Engineer: A phenylalanine on a target strand stands out at this site, offering a binder an aromatic ring to lean on. The target is a LIM zinc-binding domain-containing protein from Bacillales.

Target sequence: MDVNKKWLSIPKEFRSQLRKNVFCTKCKDAVTIESFTIEDHQFGIVLHGKCQQCGHEVARVVEAE

Starting minibinder: SSFLFDGFGSMTAIKGNNLVTVIINPEDGKAKVTITYFNLKTKKTKKKTIEVELSEDFLEKIREAAMEIVEPGAEELVDSIIEILKRAN

Analyst: Every structure and binding effect here comes from computation, with nothing measured. Each trial makes replacements in the template, meaning the best binder so far, and is judged against it.

Engineer: Does N25V improve the predicted affinity?

Analyst: No, predicted affinity drops. The binder's N25 sits in a loop against the target's F23. With valine there is no reliable pose, so contacts cannot explain the loss.

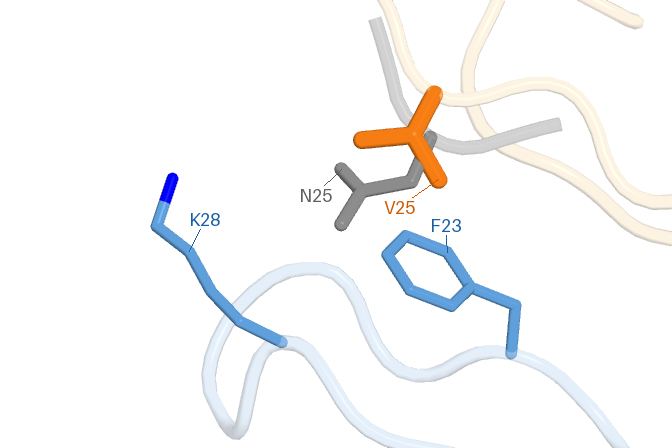
N25V near target F23 and K28, with the old side chain gray, the new one orange and target residues blue. In every panel, a dashed line is a polar contact in that particular model; the text counts only contacts that most of the models share.

Engineer: Would T21H be a step backward?

Analyst: Yes, modelled binding worsens sharply. T21, on the binder's second strand, hydrogen-bonds to target R60. Histidine may be too bulky there, though this variant cannot be placed with confidence.

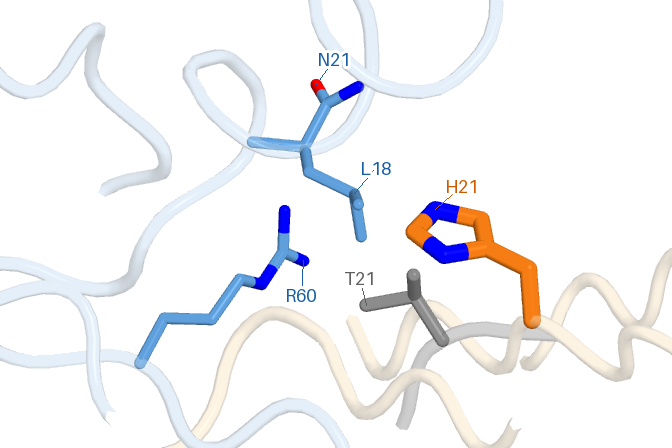
T21H with target L18, N21 and R60.

Engineer: Does N25P leave the predicted affinity intact?

Analyst: No, it is actually predicted to increase, and N25P enters the template. Proline keeps the contact with target F23, which binder P26 now joins. Binder A88 reaches target F43, while binder S10 leaves target V22. Since valine fares badly here, the benefit may come from proline restraining the loop more than from its nonpolar character.

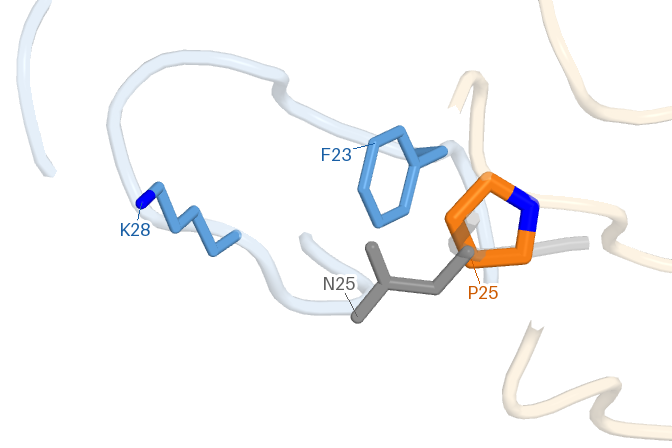
N25P with target F23 and K28.

Engineer: Does I23H weaken binding in the model?

Analyst: Yes, a large loss is predicted. I23, on the binder's second strand, rests against target N21 and F23. A polar ring probably suits that surface poorly, but no dependable pose emerges to show it.

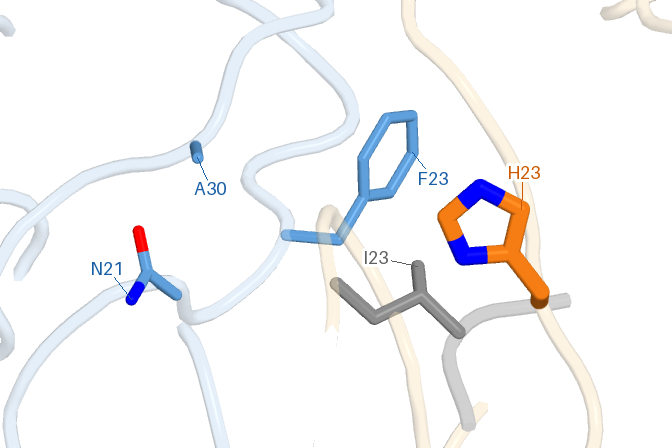
I23H with target N21, F23 and A30.

Engineer: Can you tell me whether K15S+I84K improves the computed affinity?

Analyst: No, computed affinity falls steeply. On the binder's first strand, serine loses K15's contact with target E65. On its second helix, lysine forms a salt bridge with target E63 but gives up I84's packing against target F43. The first strand also loses contacts with target V61 and A64. Neither replacement can be blamed alone.

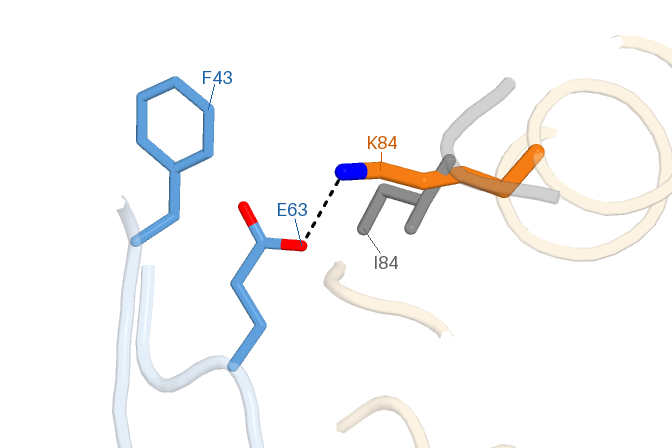
I84K with target F43 and E63.

Engineer: Would F8V+A13D set the binder back?

Analyst: Yes, predicted binding is far worse. The binder's loop residue F8 lies against target V46, A59 and V61, and its first-strand A13 grazes target E63. Valine may reach less far and aspartate may repel that glutamate, but without a trustworthy pose both ideas are conjecture.

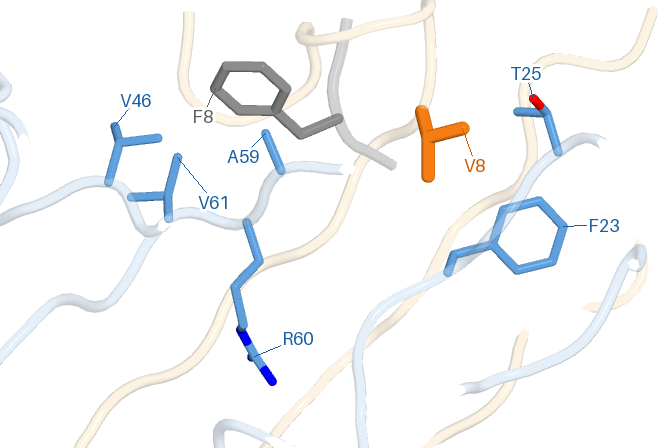
F8V with target residues including V46, A59 and V61.

Engineer: Does S80R leave the modelled affinity where it is?

Analyst: No, modelled affinity rises, so the template gains S80R. Serine on the binder's second helix has no lasting contact with the target. Arginine is longer and positively charged, and its new salt bridge with target E63 is the likely reason for the gain.

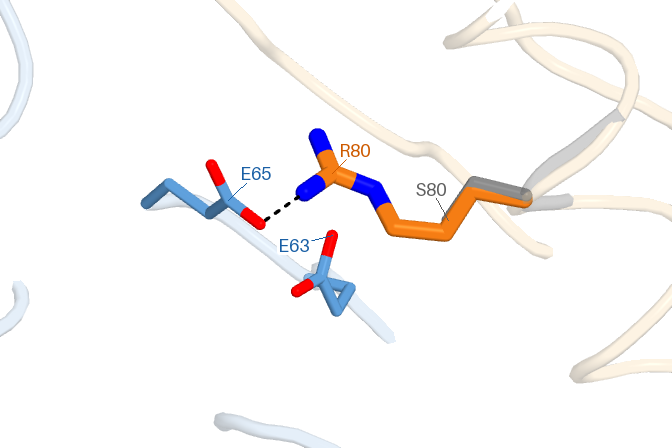
S80R with target E63 and E65.

Engineer: Does F8L+R87V weaken predicted binding?

Analyst: No, the pair is predicted to strengthen it, and both join the template. In the binder's loop, F8 by now touches target A59, whereas leucine settles against target H41 and V61. On the second helix, valine keeps R87's contact with target F43, and elsewhere binder M11 gains target E63. Compact nonpolar side chains may fit these surfaces better, but the credit cannot be divided.

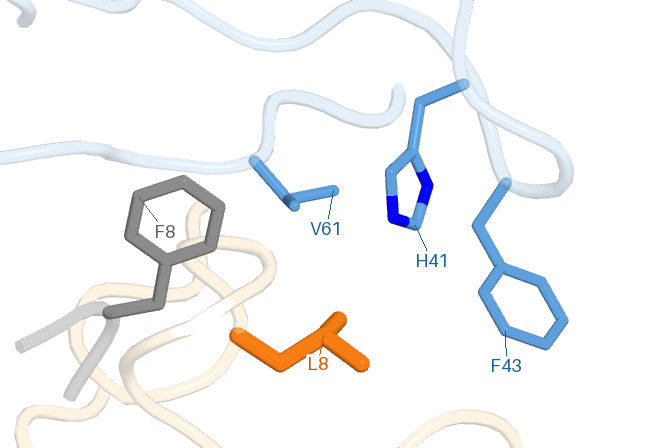
F8L with target H41, F43 and V61, the old binder laid onto the new pose.

Engineer: Is M11W+I84E expected to improve affinity?

Analyst: No, expected affinity drops a long way. The binder's first-strand M11 lies against target V61 and E63, and its I84 against target F43 and E63. Neither new side chain holds a contact, the pose shifts, and binder G7 and L8 lose their partners. Tryptophan's bulk, a negative charge near target E63, or both could be responsible.

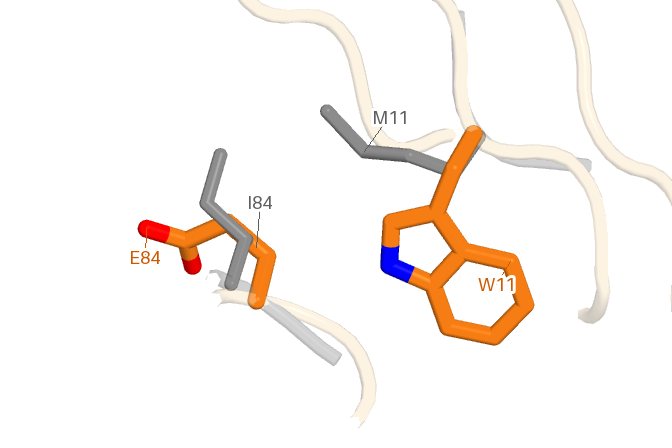
M11W+I84E, with the old binder laid onto the new pose.

Engineer: Would L4F+L40Y be a step backward?

Analyst: Yes, computed binding worsens. Both sit in binder loops, and position 4 makes no stable target contact before or after. L40 touches target P11, E13 and F14, and tyrosine loses P11 from that set. That suggests a poorer fit, although L4F could also contribute.

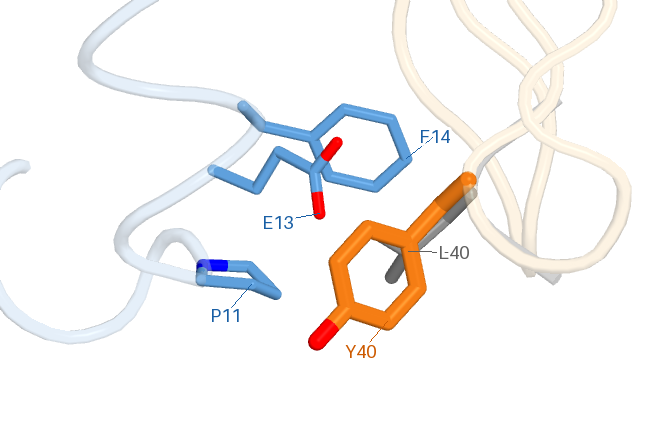
L40Y with target P11, E13 and F14.

Engineer: Does G7Y+R80S leave the predicted affinity intact?

Analyst: No, predicted affinity drops heavily. Tyrosine loses the backbone hydrogen bond between the binder's loop residue G7 and target V61, and serine gives up the salt bridge to target E63. Binder S10 bonds to target V61 instead, while binder L8 leaves target H41. Undoing the helpful S80R probably costs something, but the shares are unknown.

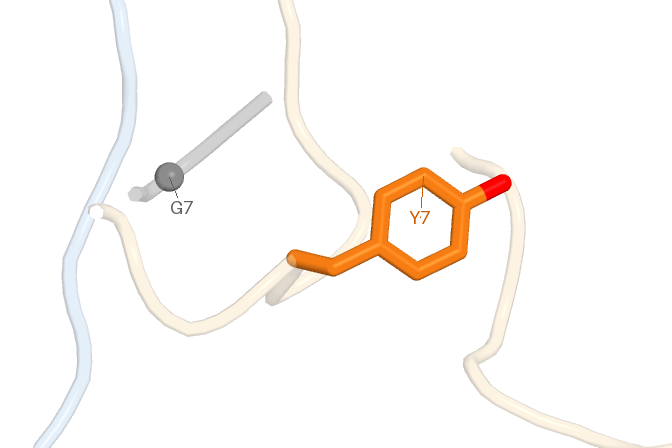
G7Y, with the old binder laid onto the new pose.

Engineer: Does N18L weaken modelled binding?

Analyst: Yes, greatly, according to the prediction. N18, on the binder's second strand, only brushes target F14, and the leucine variant has no convincing pose. So faint a contact does not explain so large a loss.

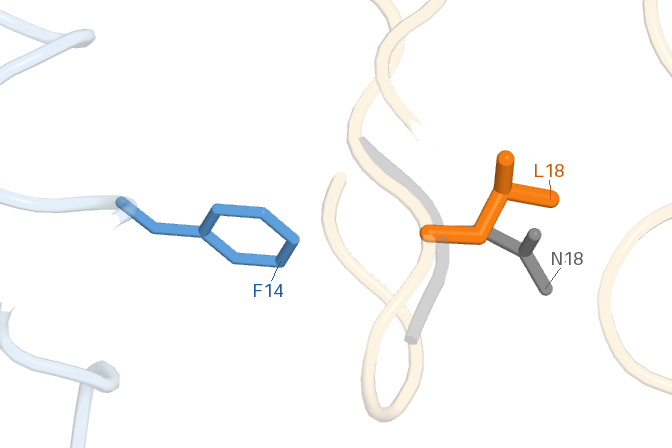
N18L with target F14.

Engineer: Could you say whether G7E improves the predicted affinity?

Analyst: No, predicted affinity is much lower. Glutamate hydrogen-bonds to target H41 and lies against it and V61, but glycine's backbone bond to V61 disappears. Binder L8 loses target H41, and binder S10 its backbone bond to target R60. The loop may need a shape that glycine adopts most easily, and the added side-chain contacts apparently do not compensate.

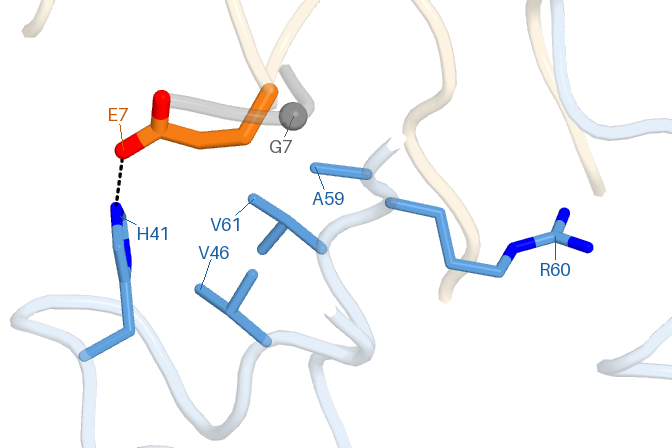
G7E with target residues including H41, R60 and V61.

Engineer: Would I84L be a setback?

Analyst: Yes, modelled binding worsens. Leucine still meets target F43 and E63, but contacts rearrange elsewhere: binder M11 gains target F43, binder L8 loses target H41, and binder S10 trades target V22 and R60 for V61. Isoleucine's branching close to the backbone may seat the helix better.

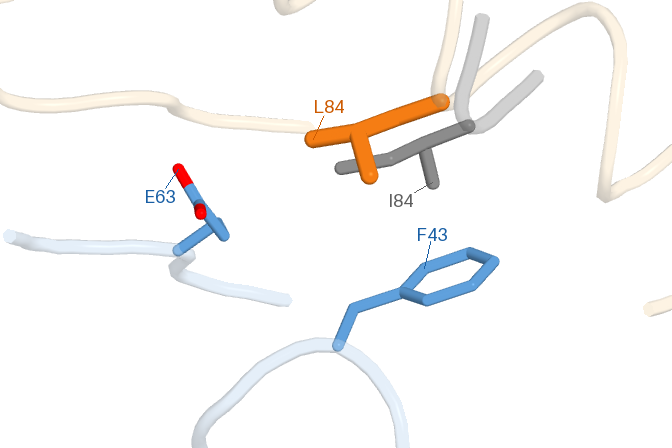
I84L with target F43 and E63.

Engineer: Does N17Y preserve the computed affinity?

Analyst: No, computed affinity drops sharply. Either residue in this binder loop merely skims target F14, but with tyrosine the backbone hydrogen bond between binder I14 and target E65 is lost. The replacement may disturb the loop and with it the end of the neighbouring strand.

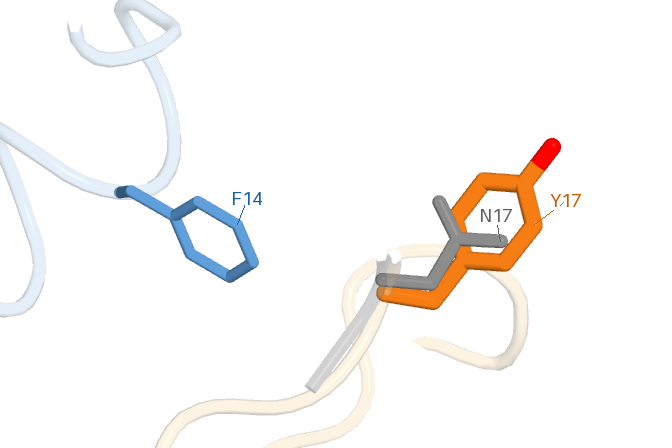
N17Y with target F14.

Engineer: Does I23Q weaken predicted binding?

Analyst: Yes, it is predicted to weaken it severely. Glutamine stays against target F23 and hydrogen-bonds to the backbone of target N21, and binder E27 gains a salt bridge with target K28. However, binder L8 loses target H41, and binder S10 loses target V22 and its backbone bond to R60. Together with I23H, this suggests the position needs a nonpolar side chain.

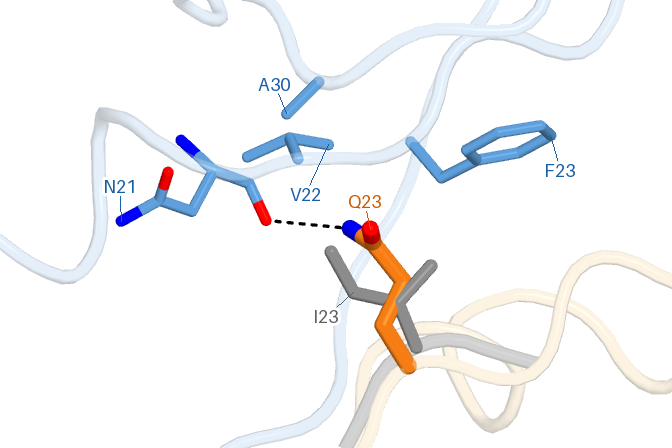
I23Q with target N21, V22, F23 and A30.

Engineer: Does G7E+P25A raise the expected affinity?

Analyst: No, expected affinity falls far below the template's. Alanine still touches target F23, but glutamate loses the backbone bond to target V61 and finds no stable partner. G7E is very damaging alone, so this says little about P25A.

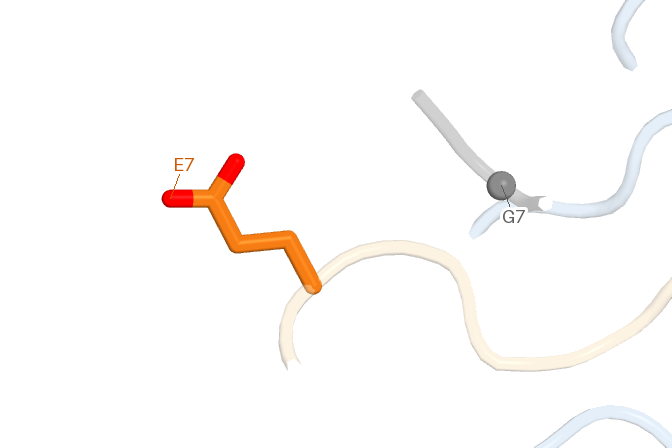
G7E, with the old binder laid onto the new pose.

Engineer: Would T21Y be a step backward?

Analyst: Yes, predicted binding is far worse. In this template, binder T21 lies just within reach of target N21 and R60. Tyrosine presses against N21 and hydrogen-bonds to it, but binder G7 and L8 lose their hold on target V61, and L8 also leaves target H41. As with histidine, a large ring may keep the binder from seating properly.

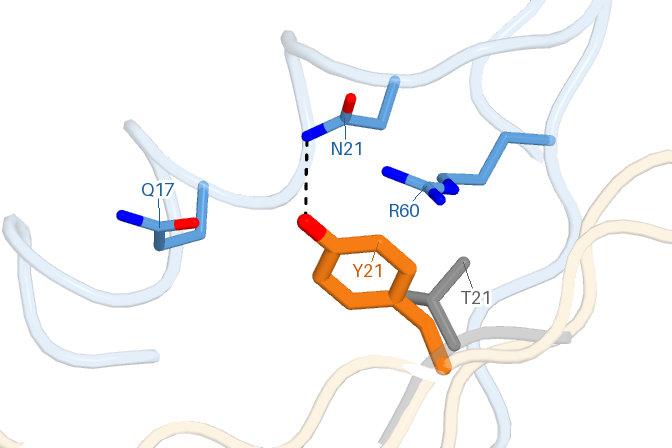
T21Y with target Q17, N21 and R60.

Engineer: Which design comes out best, and what does this target want?

Analyst: The best carries F8L+N25P+S80R+R87V. It is predicted to bind far better than the start, and its modelled interface is confident.

Final sequence: SSFLFDGLGSMTAIKGNNLVTVIIPPEDGKAKVTITYFNLKTKKTKKKTIEVELSEDFLEKIREAAMEIVEPGAEELVDRIIEILKVAN

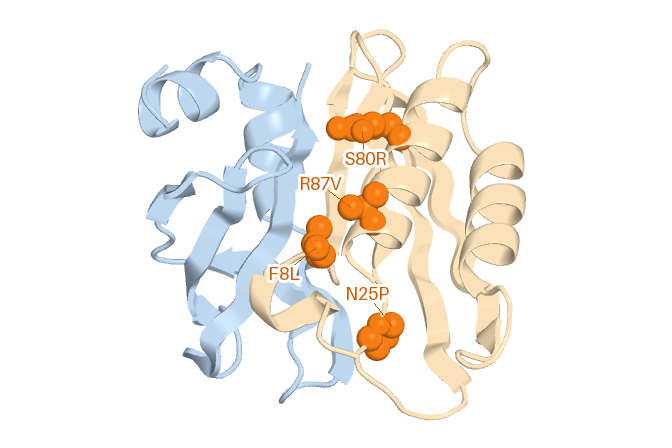
The whole final complex, with the target pale blue, the binder pale orange and side chains that differ from the start as orange spheres.

Analyst: The predictions favor backbone pairing of binder G7, T12 and I14 with the target's V61, E63 and E65, flanked by nonpolar packing. Binder I14, L19, F38 and L40 cover the patch around target F14, though of these only L40 is varied. Target F23 is best served by isoleucine at binder position 23 and proline at 25. Target F43 favors isoleucine at binder position 84, with arginine at 80 pairing with target E63. Leucine at binder position 8 and valine at 87 are favored as a pair.

The predictions also favor keeping the binder's glycine at 7, its small threonine at 21 and its asparagines at 17 and 18. They argue against rings at 21, polar side chains at 23 and, from paired replacements only, charge at 84. Above all, they disfavor buying a new side-chain contact at the cost of the existing backbone pairing.